# A nanobody against a hemerythrin-like protein

The starting design is a 113-residue nanobody that sits against a largely helical face of its target, a hemerythrin-like domain-containing protein from Methylomonas. All structures and effects on binding described here are computed predictions and may be mistaken.

Target sequence, possibly one domain of the full protein: MATFIWQDRYSIGDATVDDQHRQVFELAEQVLGASDRDELIHLFIRFFRHIREHFHCEEALMKRLDYPGYQAHVAAHDQMLDELIHLSSEVRGDRWNRSEITRFVNDWILVHIVEVDRLLGDFLADMAASTTPSQADLRLHSH

Starting nanobody: QVQLQESGGGLVQPGGSLRLSCAASGTTNSLSIAGWYRQAPGKERELVASIIGDSVTRYAESVEGRFTISRDNVKNTLYLQMNSLKPEDTAMYYCRDRTKFSWGQGTQVTVSS

Residues are numbered sequentially along each chain, without an antibody numbering scheme. In CDR1, I33 rests on the target's A72 and V116. In CDR2, I52 and V56 span the target's Y67–G69 loop and L119, while R58 forms a salt bridge with target D122. Framework residues Y37 and L47 meet target E115. In CDR3, R98 pairs with that same glutamate, R96 hydrogen-bonds to the backbone of target D107, and F101 lies against target R103 and D107.

Each design makes one change to the parent, the best nanobody so far, and is compared with it.

## CDR1 and CDR2 around the target's loop and L119

I51V, in CDR2, is predicted to diminish binding sharply. The isoleucine only grazes target L119, yet with valine the nanobody has no dependable placement. So slight a contact does not explain the loss, and I51 may matter more for supporting CDR2 from within.

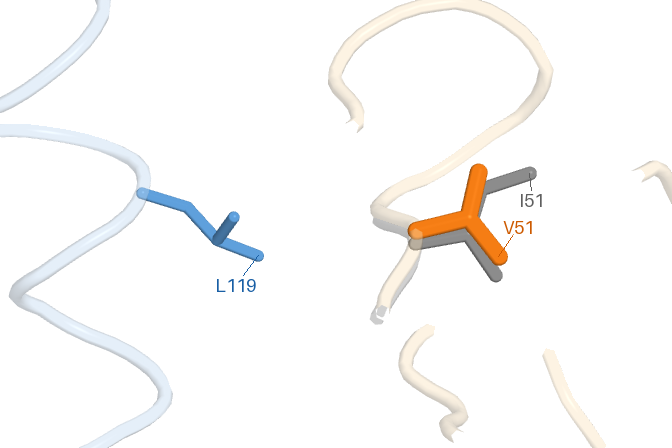
I51V beside target L119, with the old side chain in gray, the new one in orange and the target in blue. These views use one predicted model apiece and draw its polar contacts as dashes; the discussion ignores those that don't recur across predictions.

With V56M, also in CDR2, predicted binding is greatly reduced. The valine fits against the target's Y67, P68 and L119, whereas the methionine design cannot be positioned with confidence. Both residues are nonpolar, so a long, flexible chain seems a poor substitute for a compact, branched one.

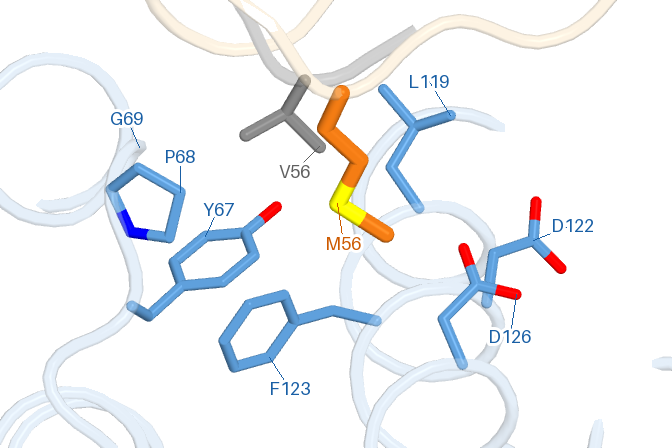
V56M among target residues including Y67, P68 and L119.

The CDR1 change S32F leaves predicted binding much reduced. The serine makes only glancing contact with target A72, and no reliable arrangement emerges with phenylalanine. There may be too little room beside this helix for an aromatic ring.

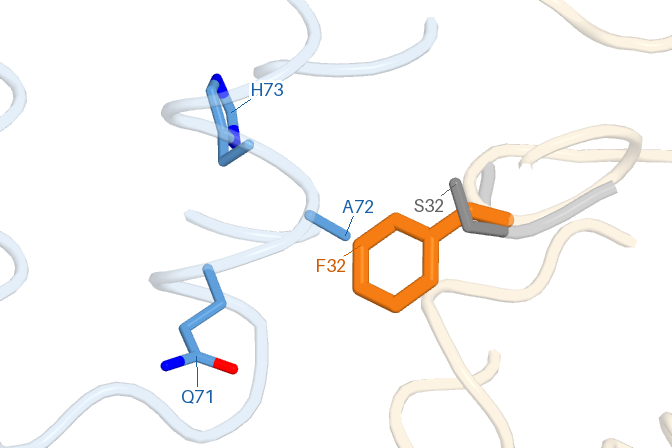
S32F, laid onto the parent's pose, near target Q71, A72 and H73.

I52V, in CDR2, is predicted to boost binding. The isoleucine touches target G69 and L119. Valine keeps the G69 contact and gives up L119, which the nanobody's S50 now meets. Glycine has no side chain and allows a close approach, so removing a methyl group may let CDR2 settle more snugly. This design becomes the parent.

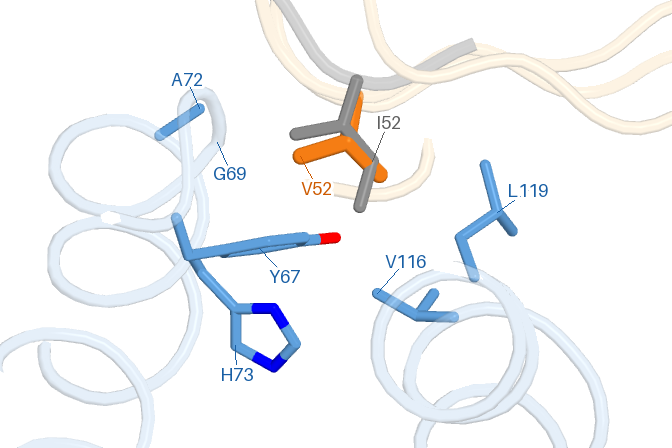
I52V with target residues including G69, A72 and L119.

For R58M, in CDR2, predicted binding is severely reduced. The arginine lies along target R118 and L119 and forms a salt bridge with D122, while the methionine design finds no convincing position. Methionine offers a long nonpolar chain but cannot pair with aspartate. The salt bridge therefore appears to be worth more than any repulsion from the target's nearby R118.

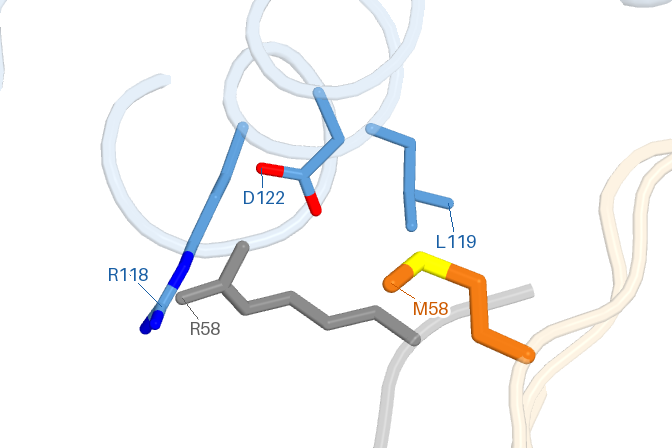
R58M beside target R118, L119 and D122.

Predicted binding is strongly reduced by I51Y. The isoleucine's marginal contact with target L119 gives way to a complex of uncertain geometry. Since a smaller and a larger residue both fare badly, the position probably has a close fit within the nanobody itself.

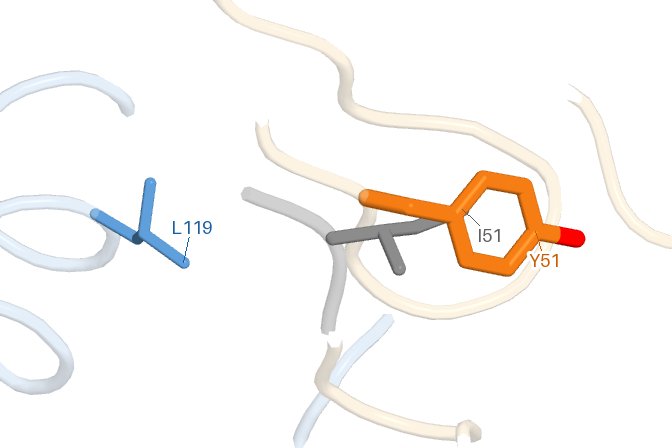
I51Y next to target L119.

## CDR3 along the D107 helix

F101E is predicted to diminish binding. In the parent, the phenylalanine rests on target D107 and W108. Glutamate keeps only the W108 contact, and the nanobody's R98 stops packing against target E115. Trading a broad ring for a negative charge near an aspartate plausibly costs packing and adds repulsion.

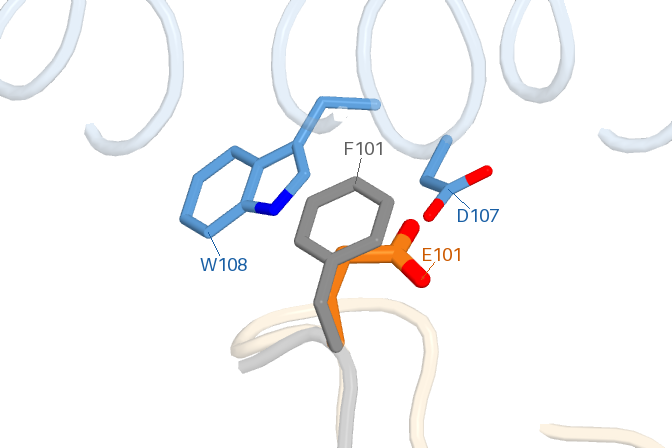
F101E beside target D107 and W108.

With R96S, predicted binding is essentially unchanged. In this parent the arginine just brushes target D107 and V111, and serine makes no lasting contact. Elsewhere, the nanobody's S50 loses target L119, and its R98 loses both packing and salt bridge with target E115. These contacts apparently contribute little here, and R96 is retained.

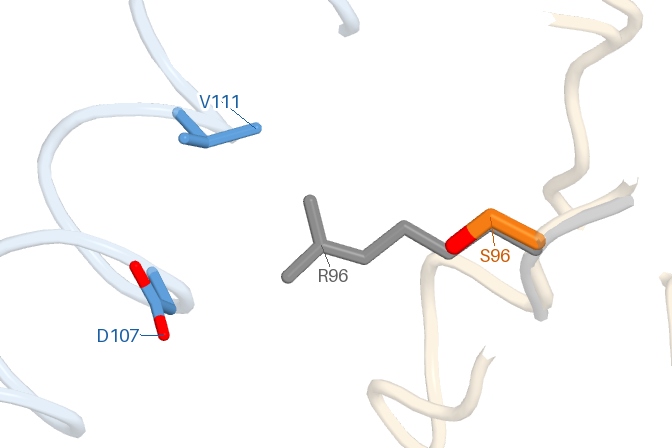
R96S near target D107 and V111.

## The CDR2 turn beside P68

V56Y is predicted to diminish binding substantially. Valine nestles among the target's Y67, P68 and L119, but with tyrosine the model cannot settle on how the proteins meet. The ring is probably too bulky for the space between the target's loop and helix.

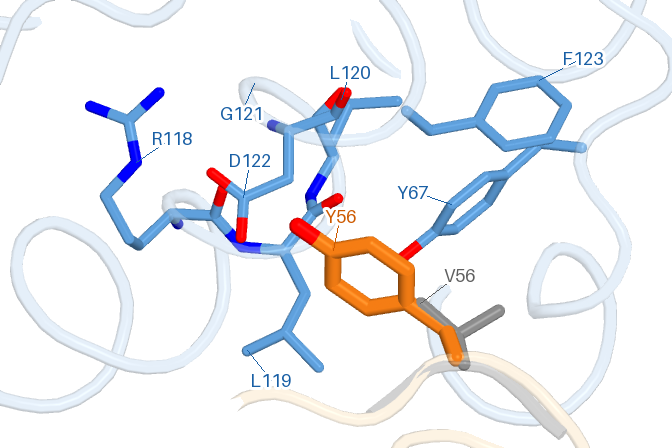
V56Y, laid onto the parent's pose, among target residues including Y67, L119 and F123.

At the neighboring position, S55V leaves predicted binding greatly reduced. Serine and valine both just skim target P68, and the nanobody's R98 even gains contact with target V116, so the contacts do not account for the result. One possibility is that this turn tolerates a small polar residue better than a branched, nonpolar one.

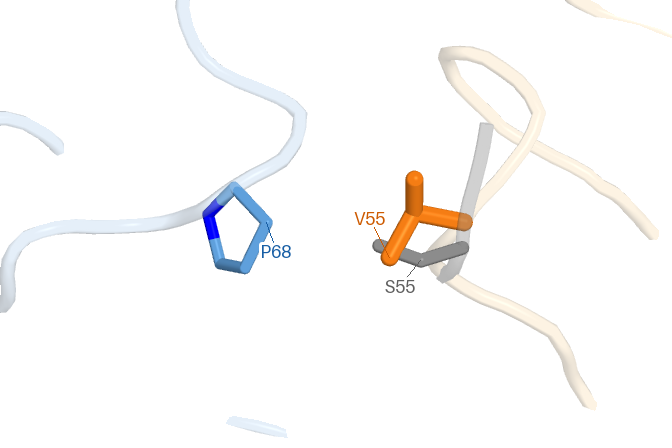
S55V next to target P68.

Predicted binding is reduced with V56L, though less than with methionine or tyrosine. Leucine keeps valine's contacts with target Y67 and P68 but exchanges L119 for F123. The nanobody's S50 also loses L119, while its R98 gains a hydrogen bond to the backbone of target E115 and contact with V116. Leucine branches farther from the backbone than valine does, which may ease CDR2 away from L119.

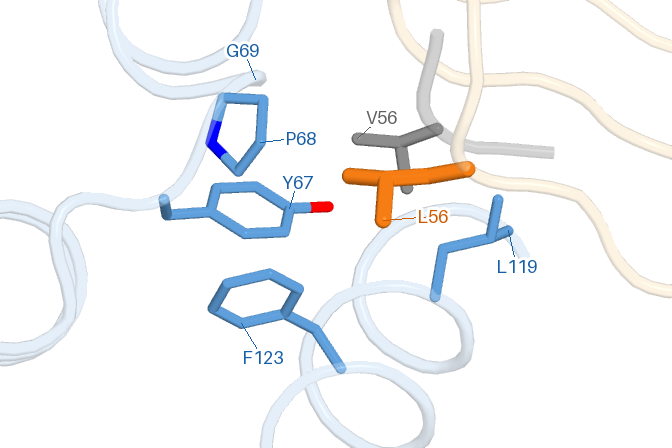
V56L among target residues including Y67, P68, L119 and F123.

## The patch around E115 and V116

I33T, in CDR1, is predicted to diminish binding drastically. The isoleucine bridges target A72 and V116, and the threonine design has no well-defined position on the target. Threonine keeps the branching but is shorter and carries a hydroxyl, a likely mismatch for these nonpolar partners.

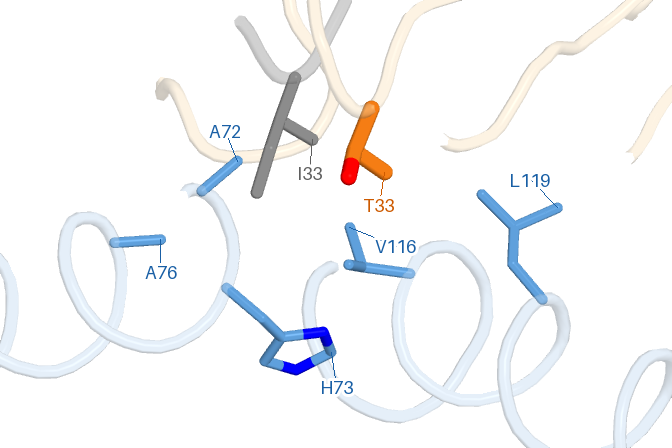
I33T among target residues including A72 and V116.

With S50I, at the base of CDR2, predicted binding is improved. Serine reaches only target L119, whereas isoleucine extends across E115, V116 and L119. The nanobody's R98 no longer packs on E115, but covering this largely nonpolar patch with a hydrocarbon side chain seems to outweigh that loss. I50 joins V52 in the new parent.

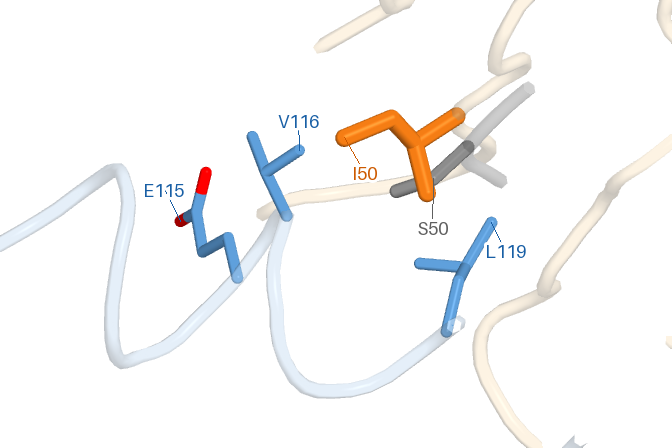
S50I facing target E115, V116 and L119.

R98Y, in CDR3, is predicted to boost binding. In this parent the arginine hydrogen-bonds to the backbone of target D107 and lies against V111, while its own backbone bonds to target W108. Tyrosine gives up the D107 bond, keeps the W108 and V111 contacts, and adds packing on V116 and a hydrogen bond to E115. It seems well matched to this mixed surface, with a ring for the valines and a hydroxyl for the glutamate. Y98 is carried forward.

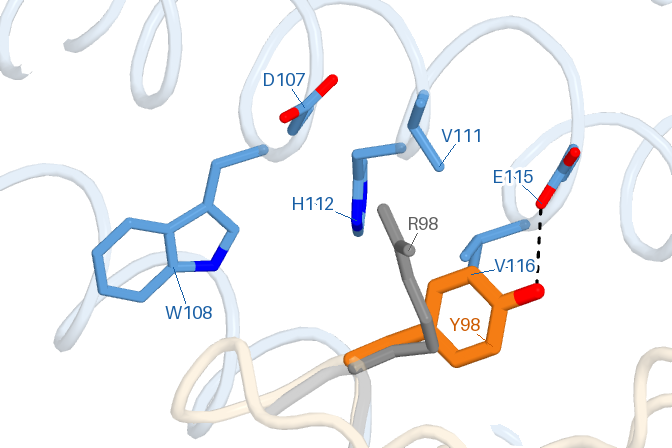
R98Y among target residues including W108, V111, E115 and V116.

## The flanks of the interface

Predicted binding is about unchanged by F101Y, in CDR3. Both rings lie against target R103, D107 and W108, and the added hydroxyl gains no hydrogen bond across the interface. Together with the glutamate result, this suggests that the aromatic surface is what counts. The parent keeps F101.

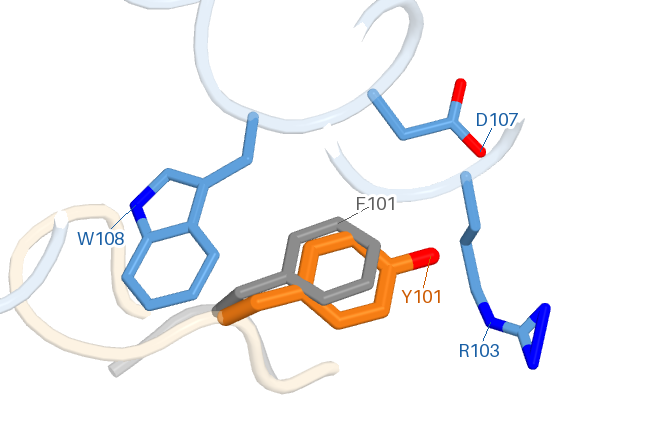
F101Y beside target R103, D107 and W108.

V56I, in CDR2, also leaves predicted binding effectively unchanged. Isoleucine reproduces valine's contacts with target Y67, P68 and L119. Both residues branch at the beta carbon, next to the backbone, unlike leucine, methionine and tyrosine, so the site appears to select for that shape. V56 stays.

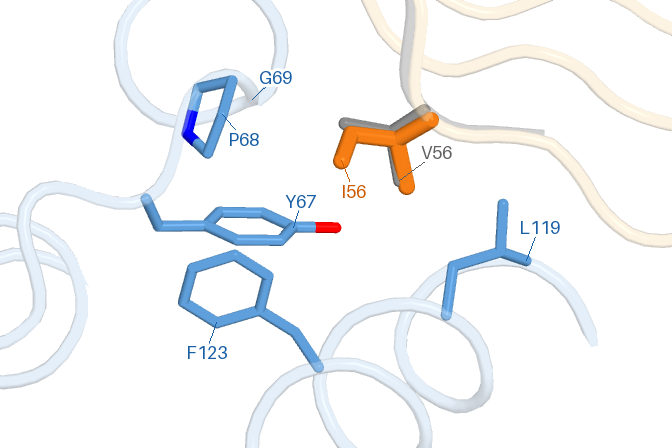
V56I among target residues including Y67, P68 and L119.

V52L is predicted to diminish binding. Leucine adds target A72 and L119 to valine's contact with G69. Over in CDR3, Y98 gains packing on target E115 but loses its backbone hydrogen bond to W108, and K100 parts from target Q79. Extra bulk in CDR2 may shift the whole nanobody, which would fit valine also outperforming isoleucine here. The parent keeps V52.

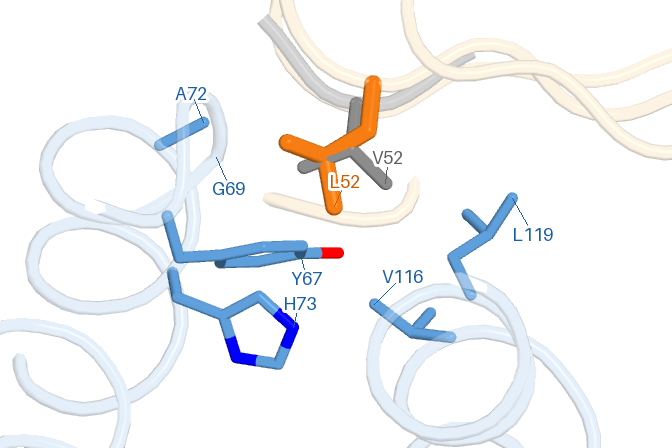
V52L with target residues including G69, A72 and L119.

## The complex as a whole

The best design combines I52V, S50I and R98Y. Its predicted binding is greatly improved over the starting design, and its interface is modelled with confidence.

Final nanobody: QVQLQESGGGLVQPGGSLRLSCAASGTTNSLSIAGWYRQAPGKERELVAIIVGDSVTRYAESVEGRFTISRDNVKNTLYLQMNSLKPEDTAMYYCRDYTKFSWGQGTQVTVSS

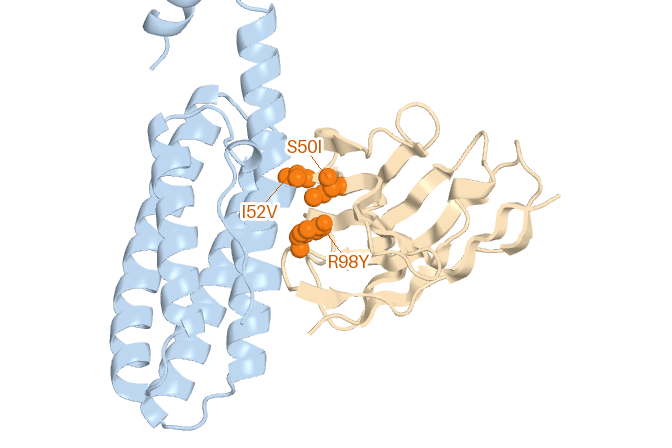
The final complex, with the target in pale blue, the nanobody in pale orange and the changed side chains as orange spheres.

## What this target wants from a binder

The predictions favor fitted nonpolar side chains over the target's A72, V116 and L119, supplied by isoleucines at nanobody positions 33 and 50. Against the target's Y67–G69 loop they favor compact, beta-branched residues: valine at nanobody position 52, and valine or isoleucine at 56.

Around this center, the preferred nanobody has R58 paired with target D122, and Y98 covering target V111 and V116 while hydrogen-bonding to E115. Framework Y37 and L47 also meet that glutamate, though neither is varied here. Nanobody position 101 favors an aromatic ring, phenylalanine or tyrosine, against target R103, D107 and W108, whereas position 96 tolerates serine in place of arginine.

On the nanobody, the predictions argue against a larger residue at 52, leucine, methionine or tyrosine at 56, threonine at 33, methionine at 58 and glutamate at 101. They also favor leaving S32, I51 and S55 alone. These residues have little contact with the target when changed, yet every replacement tried is predicted to diminish binding sharply.